# Tuning a minibinder against an iron-only hydrogenase system regulator

A lone histidine sits among the strand residues of this site, in company with leucines, arginines and a glutamate. The target was the iron-only hydrogenase system regulator from an Armatimonadota bacterium, and the starting point was a 94-residue minibinder.

Target sequence: MGKRIVVGVHVKKREQEAPRIQQILTEFGTNIRTRLGLHPTEGEHATTGLILLEMVGPESRIEEMENKLRLIEGVTVNRMEFET

Starting binder: GSSGGETYKLIAKKADKPDNVNVTLYRIEGGKETKLLEKEYNIKKSKPESPIDRIALRLATVLYPFIKAGYKVEYQPKKLNEDSVNEAAMLSLN

A model of the two together, with the target as the first chain:
Amino acid sequence: MGKRIVVGVHVKKREQEAPRIQQILTEFGTNIRTRLGLHPTEGEHATTGLILLEMVGPESRIEEMENKLRLIEGVTVNRMEFET
Amino acid sequence: GSSGGETYKLIAKKADKPDNVNVTLYRIEGGKETKLLEKEYNIKKSKPESPIDRIALRLATVLYPFIKAGYKVEYQPKKLNEDSVNEAAMLSLN
Repeated sequence: MGKRIVVGVHVKKREQEAPRIQQILTEFGTNIRTRLGLHPTEGEHATTGLILLEMVGPESRIEEMENKLRLIEGVTVNRMEFET
Repeated sequence: GSSGGETYKLIAKKADKPDNVNVTLYRIEGGKETKLLEKEYNIKKSKPESPIDRIALRLATVLYPFIKAGYKVEYQPKKLNEDSVNEAAMLSLN
């Protein structure tokens, strides 16, 4: 029954949306095992951010986090699932 | 903040010198960030001078593929220990 879920969050306007995103990630902090931010430092994409989240806990909670993040303009959320 | 939990935030990005990485490490407790370390490492030659320095260097080393590709990396583990290094290595496939 094991499932490993990784959620990718791409943010078009990283600095503008960071407070709202952080608030959501804090709300779901117990469901986040690992958080990694990859933020381009130069070029036309320097305003963007990519956040990788290794998730734990009930899938319904993970879906709730994903849906809240999707409500933010300029945020794209995708999921990778691995059976274990 | 308010609970007894603490987390950490490692920020690593490419330095000017080849194979060098600028690393800043924070302890986060109750929303307060305390800088524990700010250091430039050569991922091939630098040697750690303390236990916290060792973990920071190892984290920078395993995350280097992202840094070399041009990312500023922000990694927030729950603890600063070997488990954090192993998890980061899995994220970079090192």

Nothing here was measured: all structures and binding effects were computational predictions.

## Mutant 1: E87Q

On a quick pass, E87Q looked neutral for predicted binding. It removed a negative charge from binder helix 2, but neither version could be placed reliably on the target, so there were no contacts to compare. The starting sequence remained the working design.

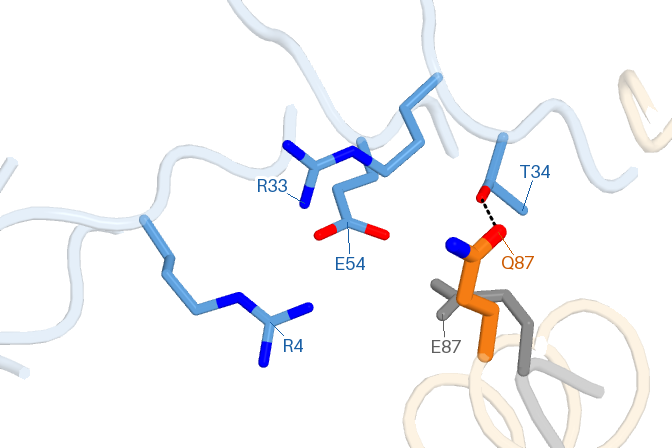
E87Q near target R4, R33, T34 and E54, with the old side chain gray, the new one orange and target residues blue. These views use one predicted model apiece and draw its polar contacts as dashes; some don't hold up in repeat predictions, and the text doesn't count them.

## Mutant 2: L91T

The short version for L91T was worse predicted binding. Threonine is smaller, more polar and less suited to a helix than leucine, which may have mattered in helix 2. Without a trustworthy pose, that remained a guess. L91 stayed.

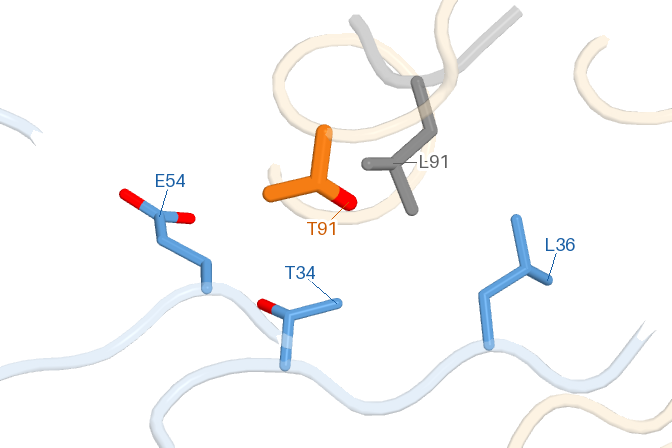
L91T near target T34, L36 and E54.

## Mutant 3: K72N and E74R

The computed effect of K72N with E74R, judged against the working design, was a reduction in binding. Both substitutions altered charges on binder strand 4, but the pose remained uncertain and offered no explanation. Neither was kept.

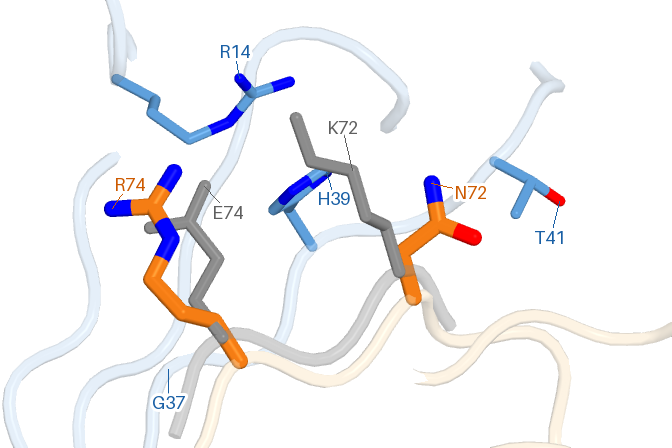
K72N and E74R near target R14, G37, H39 and T41.

## Mutant 4: Q76Y

After Q76Y, the binder was predicted to bind more tightly. A well-defined pose emerged, in which Y76, in the loop after strand 4, lay against target R35 and hydrogen-bonded to it, including backbone to backbone. An aromatic ring offers arginine a broad surface to rest on, which plausibly helped settle the binder. This became the working design.

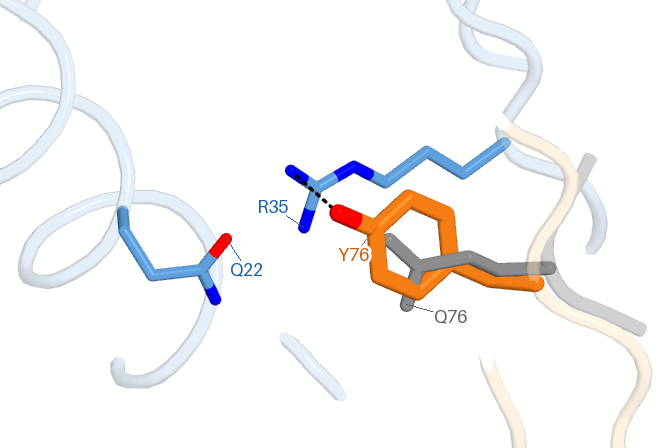
Q76Y near target Q22 and R35.

## Mutant 5: K72N and E87A

At a glance, K72N with E87A seemed to leave predicted binding about the same. N72 kept the backbone hydrogen bond to target H39, while its packing shifted from H39 to T41. A87 lost the glutamate's hydrogen bond to target T34 and only grazed that residue, and binder K78 gained a hydrogen bond to the target's G29 backbone. The gains and losses may have cancelled. The pair was not carried forward.

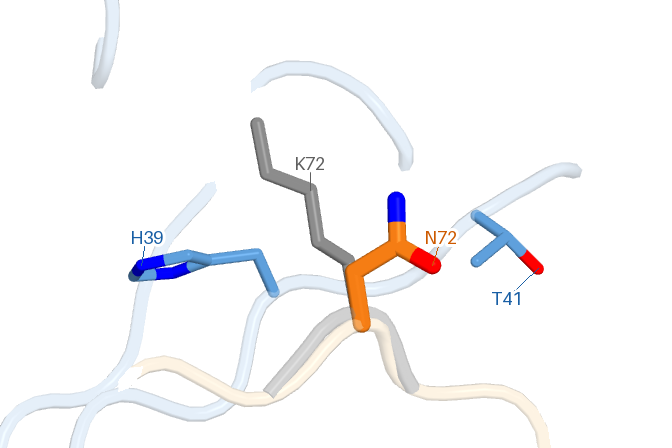
K72N near target H39 and T41.

## Mutant 6: K72L and E87R

In short, K72L with E87R gave better predicted binding. L72 retained the lysine's backbone bond and packing with target H39. R87 exchanged the glutamate's T34 contacts for a salt bridge to target E54 and packing along target R33, despite their like charges. Binder K78 also came to rest against R33.

The salt bridge was an attractive explanation, although the substitutions came together and neither could claim the gain alone. Both entered the working design.

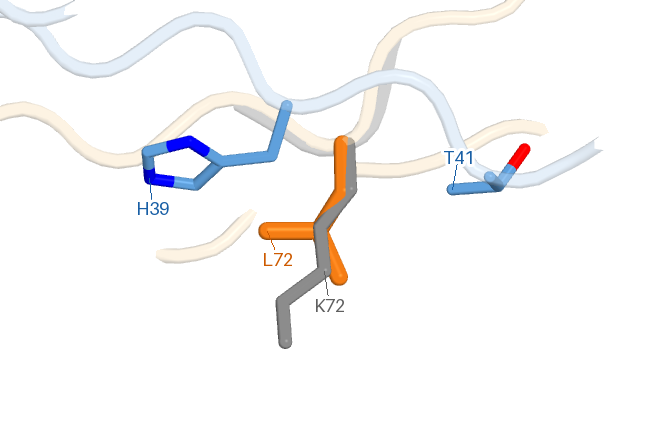
K72L near target H39 and T41.

## Mutant 7: P48L and R87L

Judged against the working design, P48L with R87L reduced modelled binding. Loop position 48 made no lasting target contact in either form. L87 still leaned on target R33 but could not form the E54 salt bridge, and new packing between binder M90 and target R4 apparently did not compensate. Losing the proline could also have affected the binder's fold. Both were dropped.

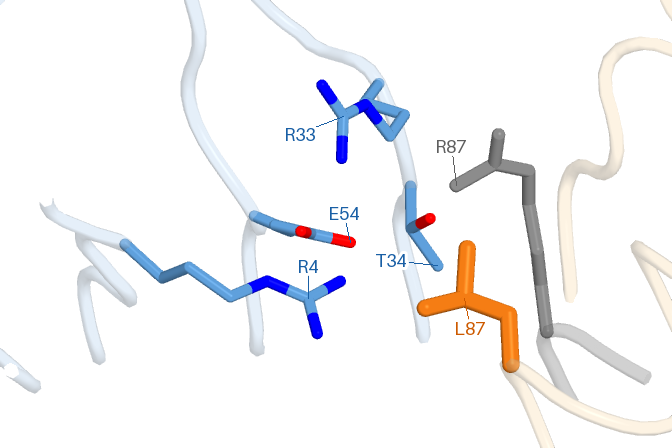
R87L near target R4, R33, T34 and E54.

## Mutant 8: L63F

After L63F, the binder was expected to bind much as before. In helix 1, L63 had only brushed target L36, whereas the larger phenylalanine packed against it. Meanwhile, binder E74 lost its packing on target H39, so one contact may simply have replaced another. L63 was retained.

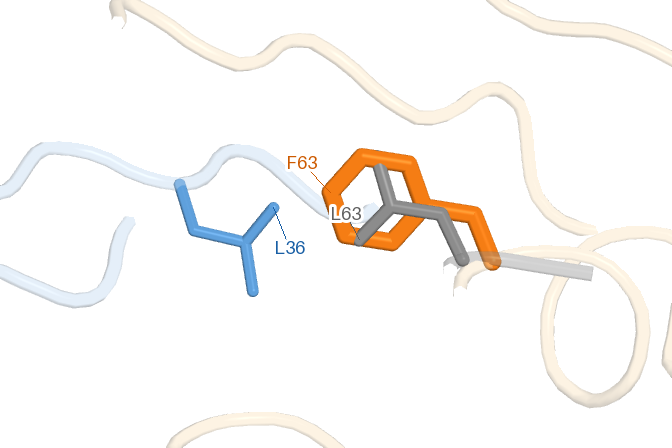
L63F beside target L36.

## Mutant 9: Y76E and R87V

The quick read on Y76E with R87V was that it badly hurt predicted binding. The complex no longer had a dependable pose. The ring that had rested on target R35 was gone, as was the charge that had paired with target E54. Glutamate might have seemed a natural partner for R35, but it did not rescue this combination, which was discarded.

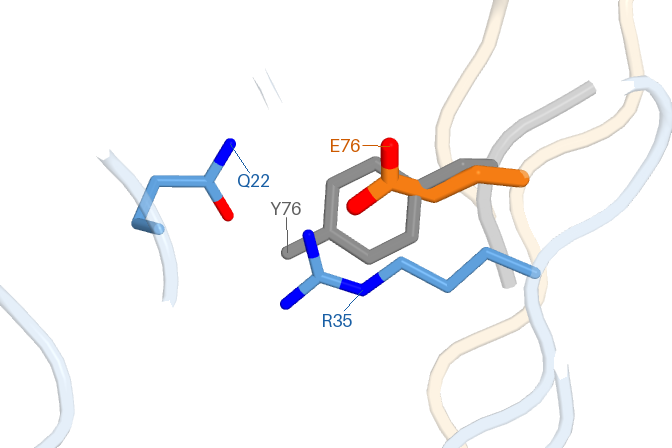
Y76E near target Q22 and R35.

## Mutant 10: L72K and Y76Q

The short answer for L72K with Y76Q was weaker predicted binding. These reversions kept the backbone bonds to target H39 and R35 but lost the packing on both, along with the additional hydrogen bond to R35. Binder E74 also slipped off H39, and K78 let go of target I32 and R33.

Binder L63 gained packing on target L36, and M90 on target R4 and E54. The net loss suggested that side-chain packing along the paired strand added something beyond the backbone bonds. L72 and Y76 stayed.

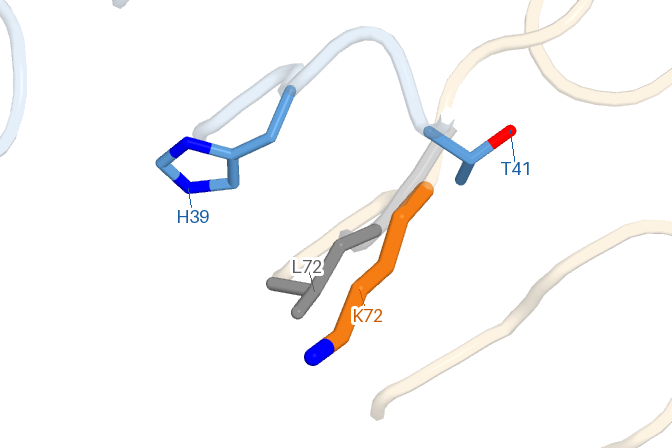
L72K near target H39 and T41.

## Mutant 11: F66L

The effect of F66L, relative to the working design, was a drop in computed binding. From helix 1, F66 had spanned target L36 and L38, while leucine reached only L38. The smaller side chain probably covered this hydrophobic patch less well, and F66 was kept.

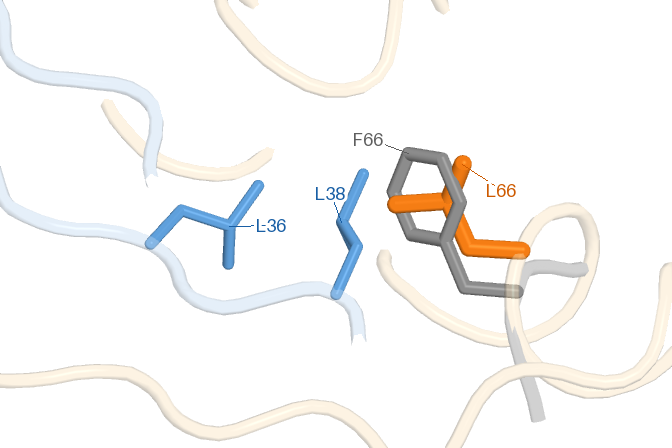
F66L near target L36 and L38.

## Mutant 12: E74D and Y75F

After E74D and Y75F, tighter binding was predicted. D74 preserved the backbone pairing with target G37 and replaced the glutamate's packing on H39 with hydrogen bonds to H39 and the G37 backbone. F75 kept the tyrosine's contact with target L36 and added T34. Binder E6 also gained a salt bridge to target R35.

The shorter acid may have positioned its carboxylate better, and the ring may have fitted more easily without a hydroxyl. Their contributions were not separated, and both were carried forward.

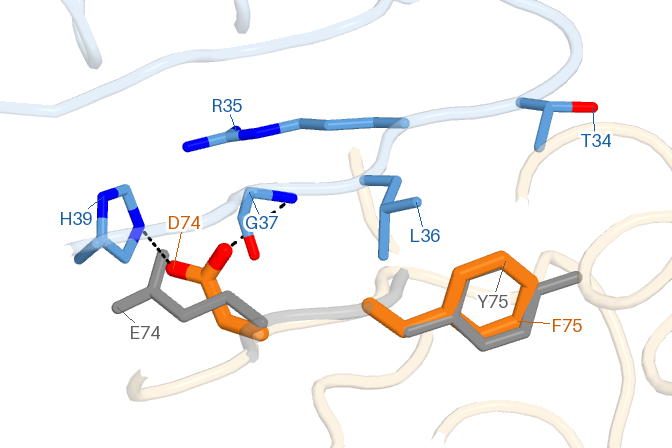
E74D and Y75F near target T34, R35, L36, G37 and H39.

## Mutant 13: N94I

On a quick pass, N94I seemed to help modelled binding. The binder's terminal asparagine had no consistent partner, but isoleucine nestled against target V6 and M80. Covering these nonpolar side chains likely extended the hydrophobic interface. I94 joined the working design.

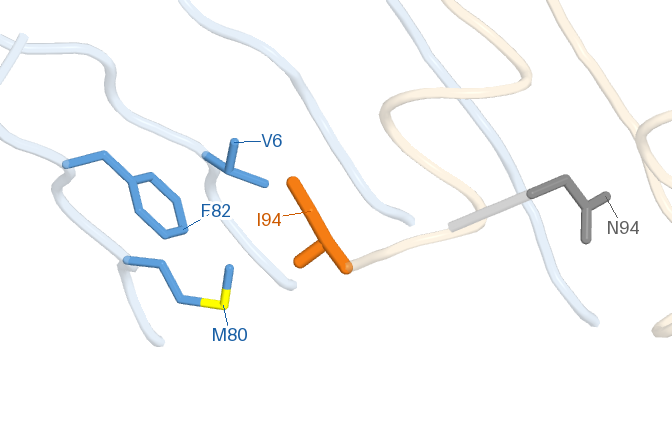
N94I near target V6, M80 and F82, with the old binder laid onto the new pose.

## Mutant 14: G5R

The short version for G5R was little change in predicted binding. The loop glycine had just skimmed target G29, and arginine found no stable contact, so its extra length and charge apparently went unused. G5 remained.

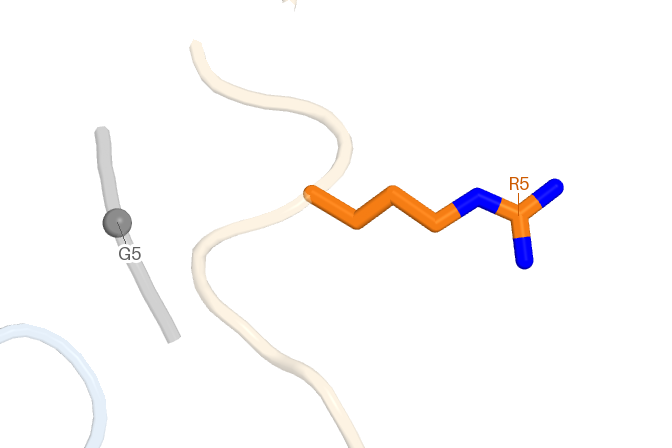
G5R, with the old binder laid onto the new pose and no target residue close enough to draw.

## Mutant 15: L72T and R87D

Compared with the working design, L72T with R87D caused a large reduction in predicted binding. T72 kept the target H39 contacts and added hydrogen bonds to T41. R87 had been packing against target R33 and T34, hydrogen-bonding to T34 and pairing with E54, but D87 retained only the T34 packing.

Binder D74 also lost its added hydrogen bonds to G37 and H39, while F66 and V73 replaced L63 against target L36. A short acid probably suited the neighborhood of E54 poorly, though L72T could have shared the blame. Neither was kept.

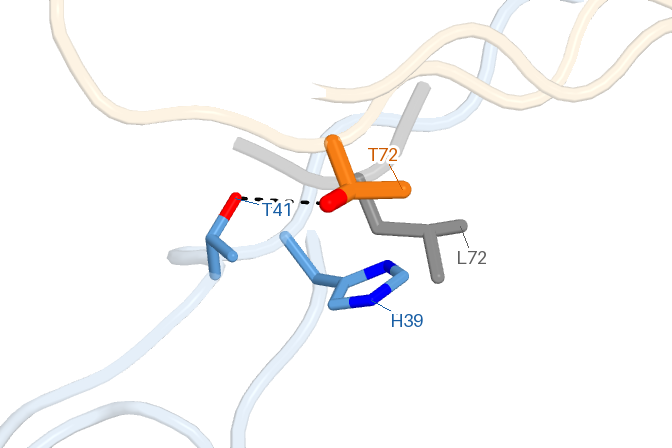
L72T near target H39 and T41.

## Mutant 16: T61I and R87Y

After T61I and R87Y, the binder was expected to bind far more loosely. Position 61 in helix 1 had no persistent target contact either way. Y87 kept only the packing on target T34, and binder L63 and M90 lost contact with target L36 and E54, respectively. The missing arginine interactions were the likelier cause, although an internal effect of I61 remained possible. The working design was unchanged.

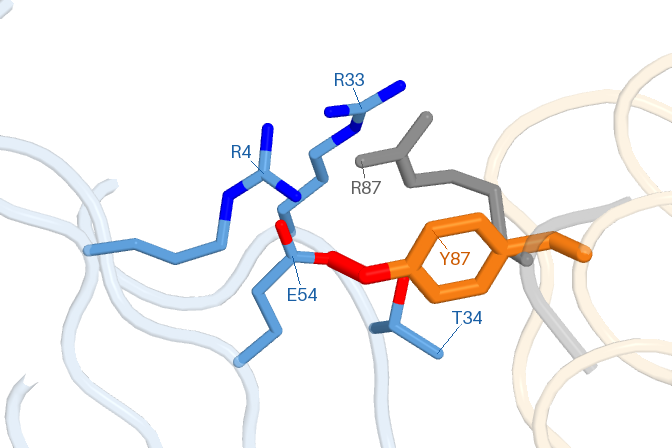
R87Y near target R4, R33, T34 and E54.

## Mutant 17: F75S and R87W

The quick verdict on F75S with R87W was far worse predicted binding. Serine gave up the ring's packing on target T34 and L36 and scarcely reached R35. W87 lay against target R33 and T34 but lacked the T34 hydrogen bond and E54 salt bridge.

Binder L91 gained contact with target L52, but G70 lost its backbone pairing with target T41 and M90 its packing on E54. Both substitutions plausibly contributed, and both were dropped.

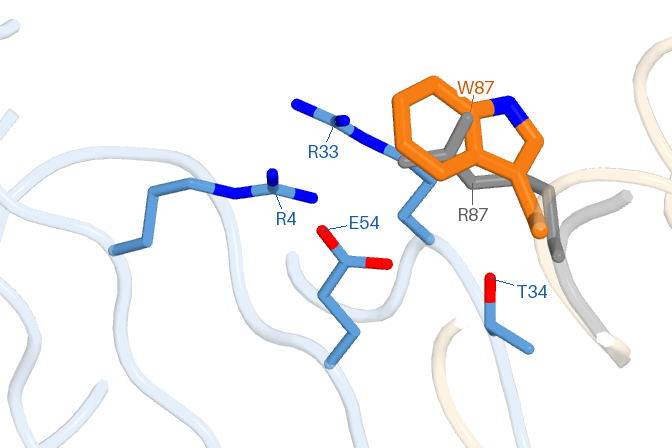
R87W near target R4, R33, T34 and E54.

## The final design

The best design was mutant 13, carrying K72L, E74D, Y75F, Q76Y, E87R and N94I. Its predicted binding was far better than that of the starting binder, and its interface was modelled with confidence.

Final binder: GSSGGETYKLIAKKADKPDNVNVTLYRIEGGKETKLLEKEYNIKKSKPESPIDRIALRLATVLYPFIKAGYLVDFYPKKLNEDSVNRAAMLSLI

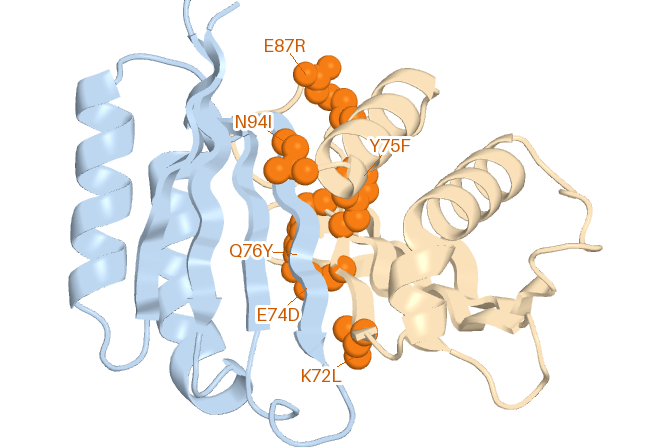
The whole final complex, with the target pale blue, the binder pale orange and side chains that differ from the start as orange spheres.

## What this target wants from a binder

The predictions favored a binder strand paired with the target's backbone, with binder G70, L72, D74 and Y76 opposite target T41, H39, G37 and R35. Along it, they preferred an aromatic ring at 76 against R35, a short acid at 74 together with phenylalanine at 75, and leucine at 72, although that leucine was never tested alone.

They also favored hydrophobic cover beside the strand: binder F66 on target L38, L91 on target V6, T34 and L36, and I94 on target V6 and M80. At binder position 87 they favored arginine, long and positive enough to pair with target E54 despite nearby R4 and R33. Every mutant that replaced it fared worse, though each also carried another substitution.

The changes to avoid, by these predictions, were shrinking F66, putting small polar residues at 75 or 91, and giving up Y76 or R87. Extra bulk at 63 and an unpartnered charge at 5 brought no clear predicted benefit.